# Nanobody variants against cobalt-precorrin-5A hydrolase

The starting design was a 121-residue nanobody that sat across a helix and a neighbouring strand of its target, cobalt-precorrin-5A hydrolase. Every structure and binding outcome here was computed, and none was measured.

Target sequence: MKTLTVGIGCRRNASGPQIESAVRAALALAGRSLDDVVAVATLESKAREPGIAGFCDQYALPLRTFTAGQIDALGEMPTPSGTVRALLGVDGICEPCALLALPGAMLIVPKTVLDGVTVAIASAP

Starting nanobody: QWQLVESGGGLVQAGGSLRLSCTASGFTSSSYVMGWYRQTAGNEREWVALITSGGSANYADSVKGRFTISRDNAKNTVYLQMNSLKPEDTAVYYCTAIPYDVSRRENVPYWGQGTPVTVSS

A model of the two together, with the target as the first chain:
Amino acid sequence: MKTLTVGIGCRRNASGPQIESAVRAALALAGRSLDDVVAVATLESKAREPGIAGFCDQYALPLRTFTAGQIDALGEMPTPSGTVRALLGVDGICEPCALLALPGAMLIVPKTVLDGVTVAIASAP
Amino acid sequence: QWQLVESGGGLVQAGGSLRLSCTASGFTSSSYVMGWYRQTAGNEREWVALITSGGSANYADSVKGRFTISRDNAKNTVYLQMNSLKPEDTAVYYCTAIPYDVSRRENVPYWGQGTPVTVSS
């Protein structure tokens, strides 16, 4: 059953293999596979990156994008212990995008960094 | 000090086989993923195979059916059995170990030095 969202951040011109390499590492940490992924998520300006687009096309994965404003708004949302930003940490792209892509999701793999690509995984409750 | 030591690389004819091994030492976490990535000159490292501590393995499409990853948790060692080798498998093969620690804010792989594999036609 598809229950995972994959949030991605990367430098300009990251390749499809670089994206896949990082995604596979994060999925392995969760003990899960691409078959469990409902959507890939990233910052709006990253949607045109050939590596992200190519990876999503290769594996028929829906790509959802979010504006910097949507990411910032998520970071300001309160939690019992503070704000989402305080809970998620500094870098702020892959983790908030994974959460935004599925309402009520919980972060199950925090930011994983491989060769300039960052990946986080969130899951339905 | 966290260290990964690879062995088993070399020169082999197309159609041949090699077995790579990698032993992790100095590792303090009980939960980590191990596996193999490879890199050709002028290109980025690419995923080959990863295996969880519970033994679940995943493979790149280009090697599926030809390569088998396995691990011996008692020895902290991962193996890659490479059969039916092709010239396009020529690369430097890097062992990786990826610790999972919920107390850390990020997960960063550790890498071995790499072991060259050359497949000639």
């Amino acid at each position: 059953m598809k229950t995972l969202t994959v949030g991605i951040g990367c430098r300009r011109n990251a390749s499809g293999p670089q994206i896949e390499s990082a995604v596979r590492a994060a999925l392995a940490l969760a003990g899960r596979s691409l078959d469990d992924v409902v959507a890939v998520a990233t910052l709006e300006s990253k949607a045109r990156e050939p590596g992200i687009a190519g990876f999503c096309d290769q594996y028929a994965l829906p790509l959802r994008t979010f504006t910097a404003g949507q990411i910032d708004a998520l970071g300001e949302m309160p939690t019992p212990s503070g704000t989402v930003r305080a809970l998620l940490g500094v870098d702020g792209i892959c983790e908030p995008c994974a959460l935004l892509a599925l309402p009520g999701a919980m972060l199950i793999v925090p930011k994983t960094v491989l060769d300039g690509v960052t990946v986080a995984i969130a899951s339905a409750p | 000090q966290w260290q990964l030591v690879e062995s088993g690389g070399g020169l082999v004819q197309a159609g041949g086989s090699l077995r790579l091994s990698c032993t992790a030492s100095g590792f303090t976490s009980s939960s980590y993923v191990m596996g193999w990535y490879r890199q050709t000159a002028g290109n980025e490292r690419e995923w080959v195979a990863l295996i969880t501590s519970g033994g679940s393995a995943n493979y790149a499409d280009s090697v599926k059916g030809r390569f088998t990853i396995s691990r011996d948790n008692a020895k902290n060692t991962v193996y890659l059995q490479m059969n039916s080798l092709k010239p396009e498998d020529t690369a430097v093969y890097y062992c990786t170990a990826i610790p999972y620690d919920v107390s850390r804010r990020e997960n960063v792989p550790y890498w071995g030095q790499g072991t060259p594999v050359t497949v000639s036609s």

Numbering runs sequentially along each chain, without an antibody scheme. Binder Val33, Tyr37, Trp47, Leu50 and Ile98 covered the target helix from Glu20 to Leu29. The binder's CDR3 loop followed the target from Pro110 to Leu114, while framework Arg45 formed a salt bridge with target Asp115. All mutations were in the binder, and each variant was compared with the baseline, the best design up to that point.

## Thr52 to Ile, Glu106 to Ser

Thr52 in CDR2 grazed target Ala28 and Gly31, and Glu106 in CDR3 formed a salt bridge with target Lys111. Together, the mutations sharply decreased predicted affinity. No reliable pose emerged, possibly because the charge pair was lost.

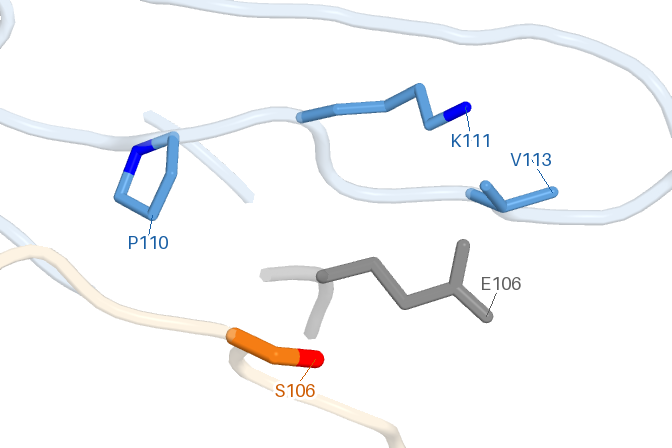
Glu106 to Ser, with the old side chain gray, the new one orange, and target Pro110, Lys111 and Val113 blue. Dashes in these pictures mark polar contacts in a single prediction; the text counts only contacts that most of the models share.

## Leu50 to Tyr, Arg105 to Lys

Leu50 in CDR2 rested against target Ala28, and Arg105 in CDR3 hydrogen-bonded to the backbone of target Leu87 and Leu88. The pair seemed highly unfavorable to modelled binding. The binder's placement became uncertain: tyrosine may have crowded the helix, or lysine may have failed to reproduce arginine's hydrogen bonds.

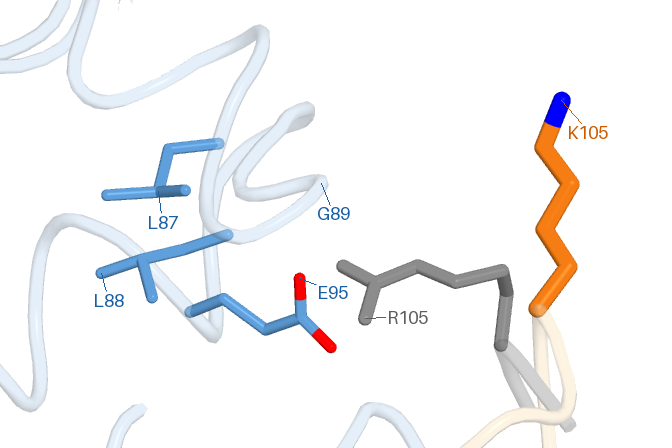
Arg105 to Lys beside target Leu87, Leu88, Gly89 and Glu95.

## Glu106 to Ser

Glu106, which lay against target Lys111 and paired with its charge, was now mutated alone. With serine installed, the design was predicted to be a far inferior binder. This mutation sufficed to unsettle the pose, probably because a short, neutral side chain could replace neither the packing nor the salt bridge.

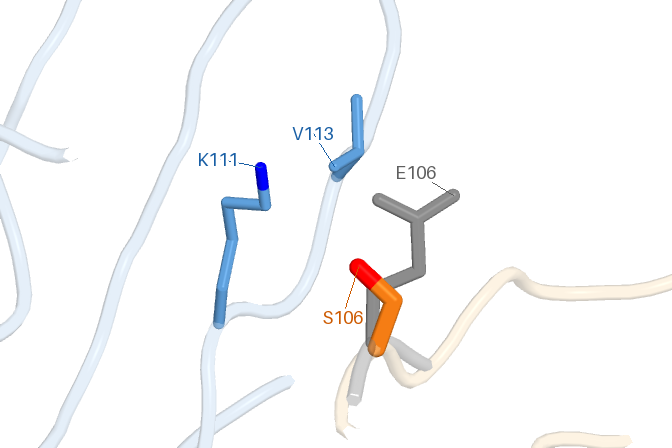
Glu106 to Ser beside target Lys111 and Val113.

## Leu50 to Gln, Arg105 to Val

Leu50 touched target Ala28, while Arg105 reached the backbone of target Leu87 and Leu88. These changes greatly lowered computed affinity. No dependable complex was found. Valine's side chain cannot donate hydrogen bonds, and glutamine brought polarity to a nonpolar contact, so either could have contributed.

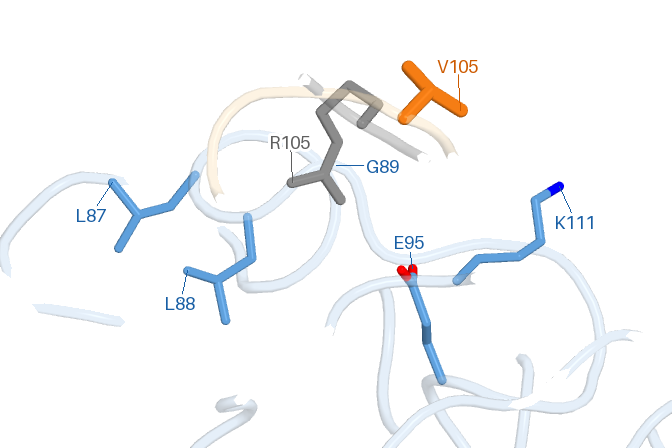
Arg105 to Val near target Leu87, Leu88, Glu95 and Lys111.

## Tyr100 to Met

Tyr100 in CDR3 leaned on target Leu29 and hydrogen-bonded to the backbone of target Ile108. Placed in the baseline, methionine appeared very unfavorable to predicted binding. The pose was unresolved, suggesting that the ring, its hydroxyl or both mattered in this design.

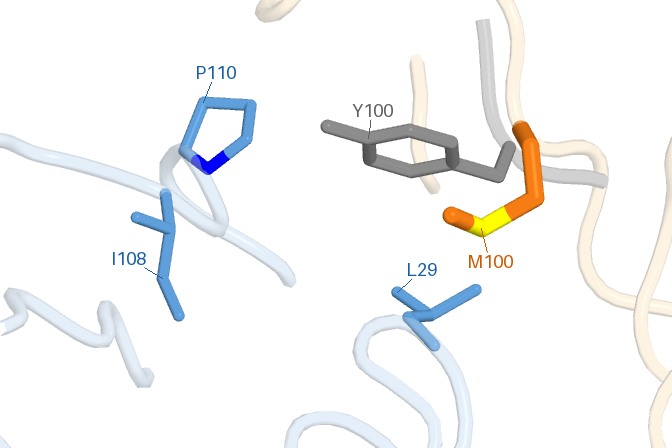
Tyr100 to Met near target Leu29, Ile108 and Pro110.

## Arg105 to Gly, Asn107 to Pro

Arg105 held the target backbone around Leu88. Asn107 in CDR3 hydrogen-bonded to target Pro110 and Thr112, and paired backbone to backbone with target Lys111 and Val113. With both mutations, the model gave a much poorer binder and no settled pose. Proline lacks the backbone NH used in strand pairing, and glycine has no side chain, making both plausible causes.

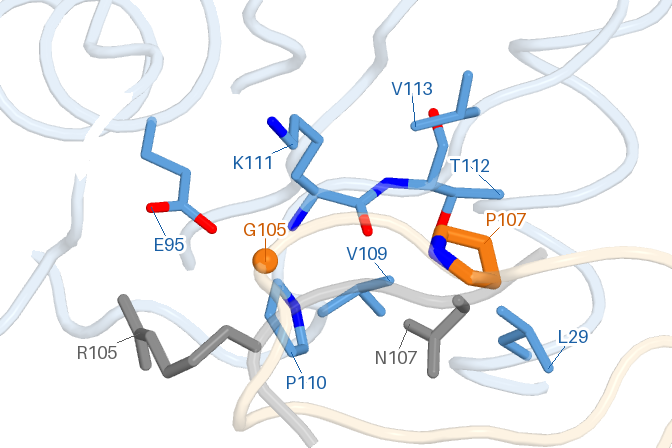
Asn107 to Pro and Arg105 to Gly, overlaid on the baseline pose near target Glu95, Lys111, Thr112 and Val113.

## Val33 to Tyr, Thr52 to Trp, Pro99 to Thr

Val33 in CDR1 sat against target Ala28 and Leu29. Thr52 skimmed target Ala28 and Gly31, and Pro99 in CDR3 brushed target Leu29. The combination cut predicted affinity steeply. The binder could not be placed reliably, perhaps because the large aromatic rings lacked room at the helix end.

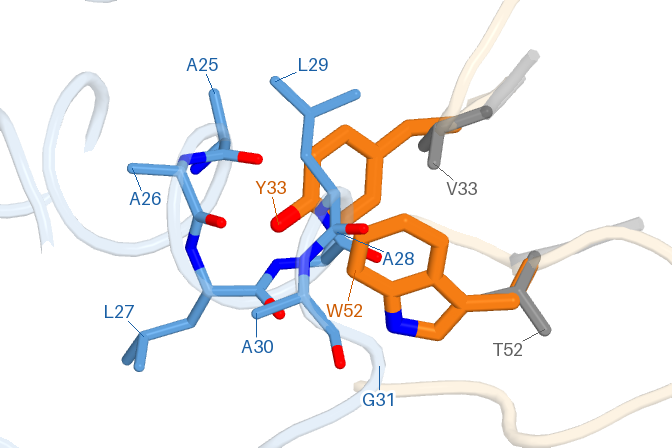
Val33 to Tyr and Thr52 to Trp, overlaid on the baseline pose near target Ala25, Ala28, Leu29 and Gly31.

## Leu50 to Met, Asn58 to Phe

Leu50 contacted target Ala28, and Asn58 in CDR2 only just reached target Ser33. The mutations seemed largely inconsequential for computed binding and were not kept. Met50 preserved the Ala28 contact, consistent with one flexible hydrophobic residue standing in for another. Phe58 added packing against target Gly31 and Arg32, without evident net benefit.

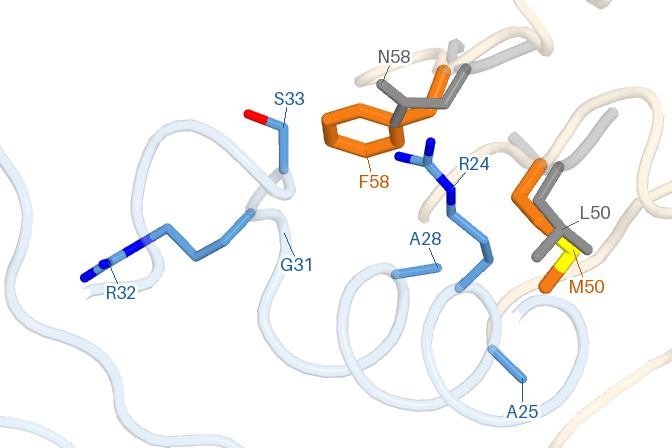
Leu50 to Met and Asn58 to Phe near target Ala28, Gly31, Arg32 and Ser33.

## Tyr100 to Asn, Glu106 to Met

Tyr100 engaged target Leu29 and Ile108, and Glu106 paired with target Lys111. With these mutations installed, the design was expected to bind far more weakly. Its pose was indeterminate. Both the ring and the negative charge were gone, and the earlier single mutations suggested that either loss could be costly.

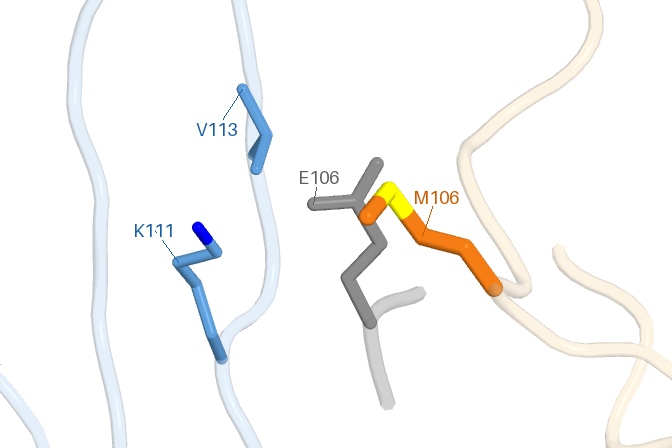
Glu106 to Met, overlaid on the baseline pose beside target Lys111 and Val113.

## Tyr100 to Trp, Arg105 to Glu, Asn107 to Thr

Tyr100 met target Leu29, Arg105 met target Leu87 and Leu88, and Asn107 bonded along the target strand. The changes strongly decreased modelled affinity. No trustworthy pose remained. Reversing the charge near target Glu95 may have contributed, as may disturbing the strand contacts.

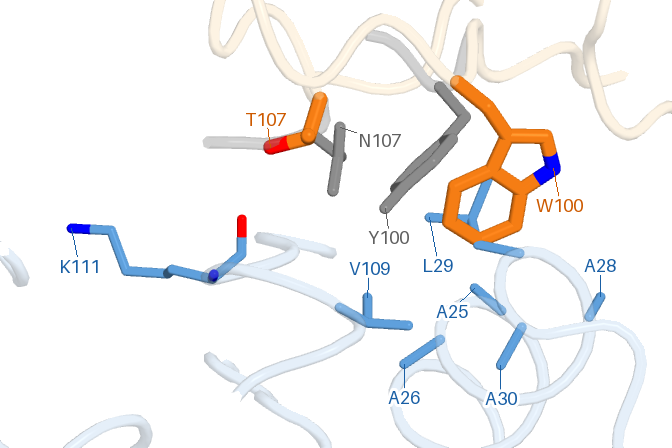
Asn107 to Thr and Tyr100 to Trp, overlaid on the baseline pose near target Ala25, Leu29, Val109 and Lys111.

## Leu50 to Phe, Glu106 to Thr, Asn107 to Val

The original residues touched target Ala28, Lys111 and Thr112, respectively. In the baseline, this set looked deeply unfavorable to predicted binding. The complex was poorly defined, plausibly because the salt bridge and asparagine's side-chain hydrogen bonds were removed together.

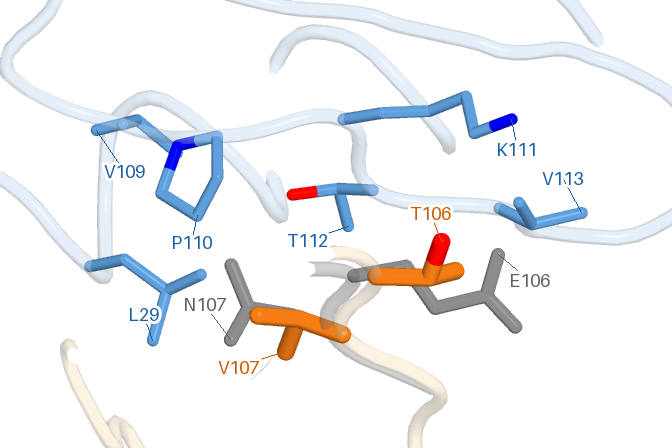
Asn107 to Val and Glu106 to Thr near target Leu29, Pro110, Lys111 and Thr112.

## Tyr32 to Asp

Tyr32 in CDR1 had no persistent contact with the target. With aspartate installed, the design was predicted to be a far superior binder, and it became the baseline. Asp32 only grazed target Leu29. Elsewhere, binder Tyr100 shifted its packing from target Leu29 to Pro110, and binder Pro109 gained contact with target Val113. Asp32's own contact did not explain the gain, though removing the ring may have let CDR3 settle differently.

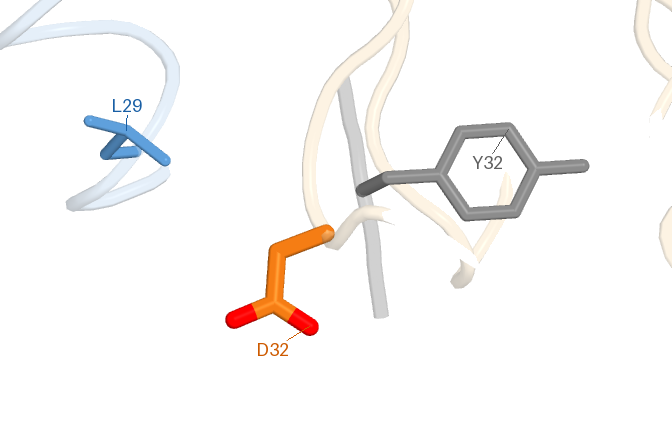
Tyr32 to Asp beside target Leu29.

## Leu50 to Trp, Arg105 to Met, Glu106 to Val

Leu50 still touched target Ala28, Arg105 now bonded to the backbone of target Ala86 and Leu87, and Glu106 paired with target Lys111. The mutations reduced computed affinity drastically. No clear pose was obtained, which could reflect the lost polar contacts, tryptophan's bulk or both.

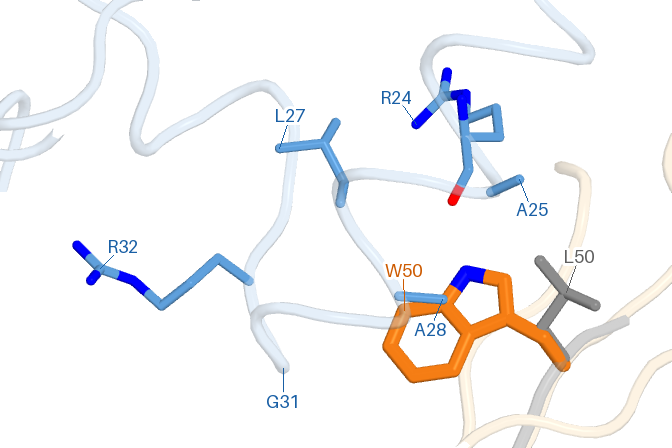
Leu50 to Trp, overlaid on the baseline pose near target Arg24, Ala25, Ala28 and Gly31.

## Val33 to Lys, Asn107 to Leu

Both original residues packed against target Leu29, with Val33 also touching target Ala28 and Asn107 bonding to the strand. The pair appeared severely unfavorable to modelled binding. Placement was uncertain. Lysine probably suited the nonpolar patch poorly, and leucine offered no side-chain hydrogen bonds.

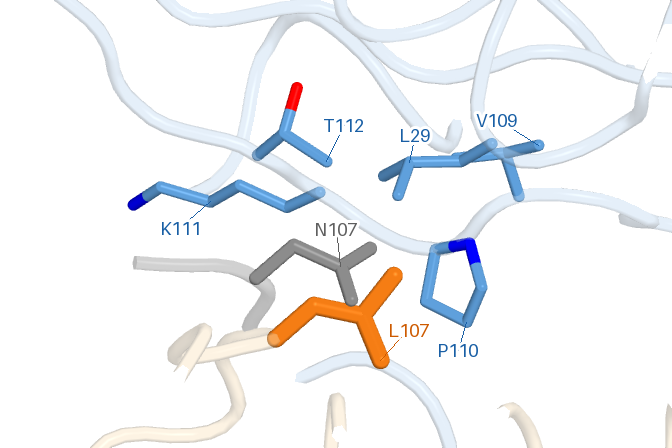
Asn107 to Leu near target Leu29, Pro110, Lys111 and Thr112.

## Asn107 to Met

Asn107 lay against target Leu29 and Thr112 and made hydrogen bonds from target Pro110 to Val113. With methionine alone installed, the prediction was a far inferior binder without a reliable pose. Packing apparently could not substitute for the small polar amide, in keeping with every other variant at this position.

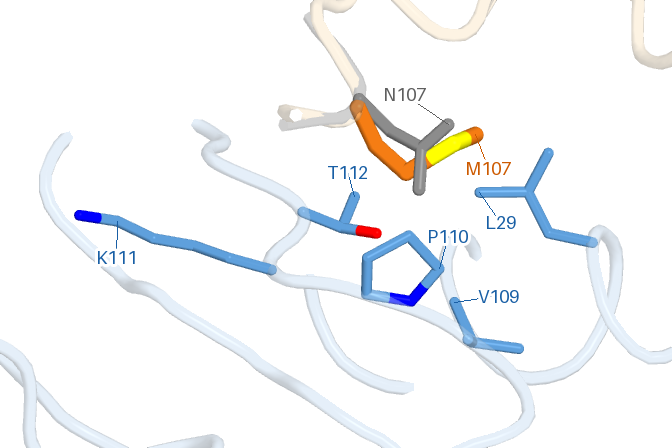
Asn107 to Met, overlaid on the baseline pose near target Leu29, Pro110 and Thr112.

## Ser103 to Arg, Pro109 to Phe

In CDR3, Ser103 made no lasting target contact, while Pro109 touched target Val113 and Leu114. The changes increased predicted affinity, and both entered the baseline. Arg103 found no steady partner. Phe109 kept proline's contacts and also reached target Ala25, although binder Ile98 lost its packing with target Ala25 and Leu29. The ring may have helped by spanning helix and strand, but this variant did not separate the mutations.

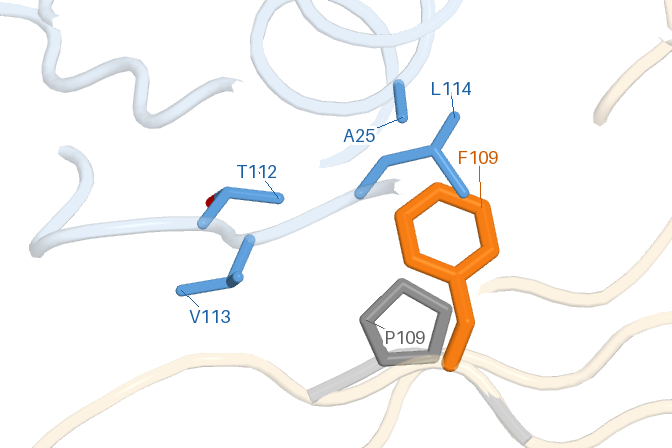
Pro109 to Phe near target Ala25, Thr112, Val113 and Leu114.

## Phe109 to Pro

Phe109, lying against target Ala25, Val113 and Leu114, was returned to proline while Arg103 stayed. The reversal seemed strongly unfavorable to computed binding and was dropped. No convincing pose survived, pointing to phenylalanine's hydrophobic bridge, rather than Arg103 alone, as the source of the preceding gain.

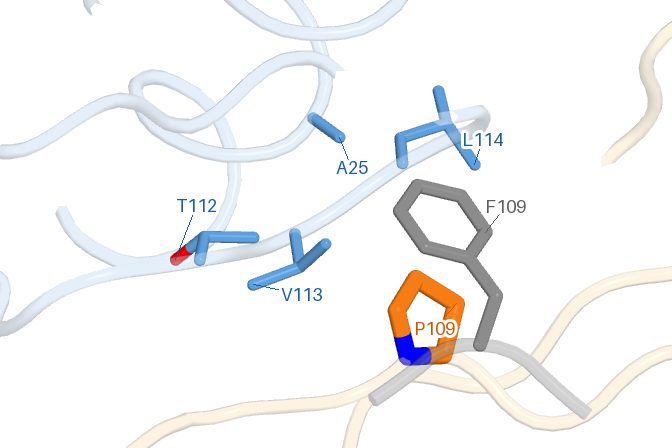
Phe109 to Pro near target Ala25, Thr112, Val113 and Leu114.

## Thr52 to Asn, Pro99 to Val, Arg103 to Ser

Thr52 brushed target Ala28, and neither Pro99 nor Arg103 consistently touched the target. With all three mutations installed, the design was predicted to be a superior binder and became the baseline. Asn52 skimmed target Ala28 and Gly31, while Val99 and Ser103 made no stable contact. Binder Trp47 gained packing with target Glu20, binder Asn58 hydrogen-bonded to the backbone of target Arg24, and binder Ile98 regained target Ala25. Better seating on the helix was a possible reason, but no single mutation could be credited.

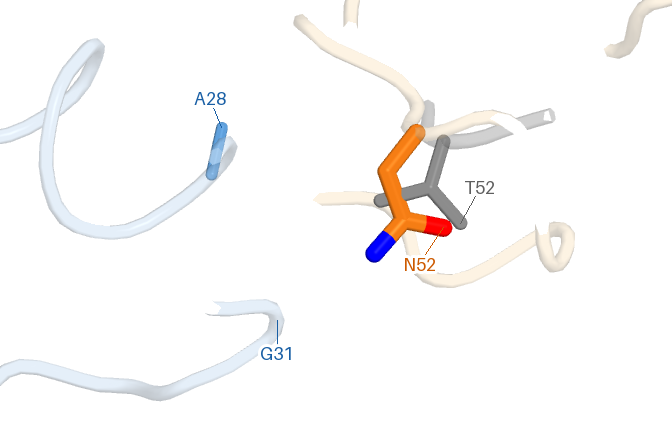
Thr52 to Asn beside target Ala28 and Gly31.

## The resulting design

The best design overall carried Tyr32 to Asp, Thr52 to Asn, Pro99 to Val and Pro109 to Phe. Its predicted binding ranked far above that of the start, and its interface was modelled with confidence.

Final nanobody: QWQLVESGGGLVQAGGSLRLSCTASGFTSSSDVMGWYRQTAGNEREWVALINSGGSANYADSVKGRFTISRDNAKNTVYLQMNSLKPEDTAVYYCTAIVYDVSRRENVFYWGQGTPVTVSS

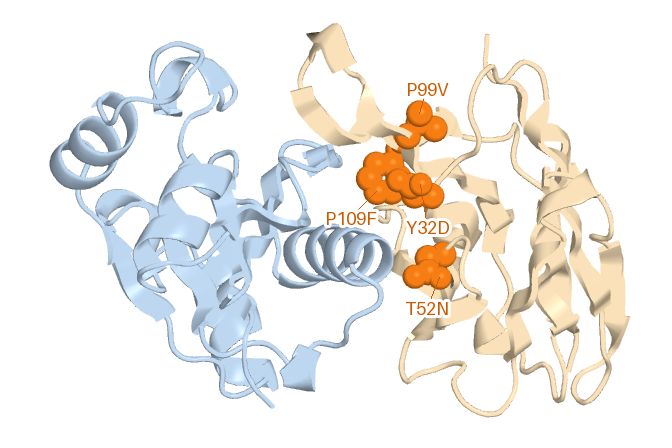
The final complex, with the target pale blue, the binder pale orange, and side chains that differ from the start as orange spheres.

## What the predictions favor

Along the target strand, the predictions favored a small amide at binder position 107, an acid at 106 opposite target Lys111, and phenylalanine at 109 bridging target Ala25, Val113 and Leu114. Tyrosine was preferred at binder position 100. Arginine at 105, bonding to the backbone of target Leu87 and Leu88, also looked worth keeping, although it was never mutated alone.

Against the target helix, they favored modest hydrophobic side chains: valine at binder position 33, and leucine or perhaps methionine at 50. Framework Tyr37, Arg45, Trp47 and Trp111 supported the interface but were not varied. At its edge, aspartate was strongly preferred to tyrosine at binder position 32, and Asn52, Val99 and Ser103 were favored as a group, apparently through indirect effects.

The predictions argued against stripping CDR3 of its polar contacts and, less certainly because those mutations always came in combinations, against aromatic or polar replacements at binder positions 33 and 50, facing target Ala28.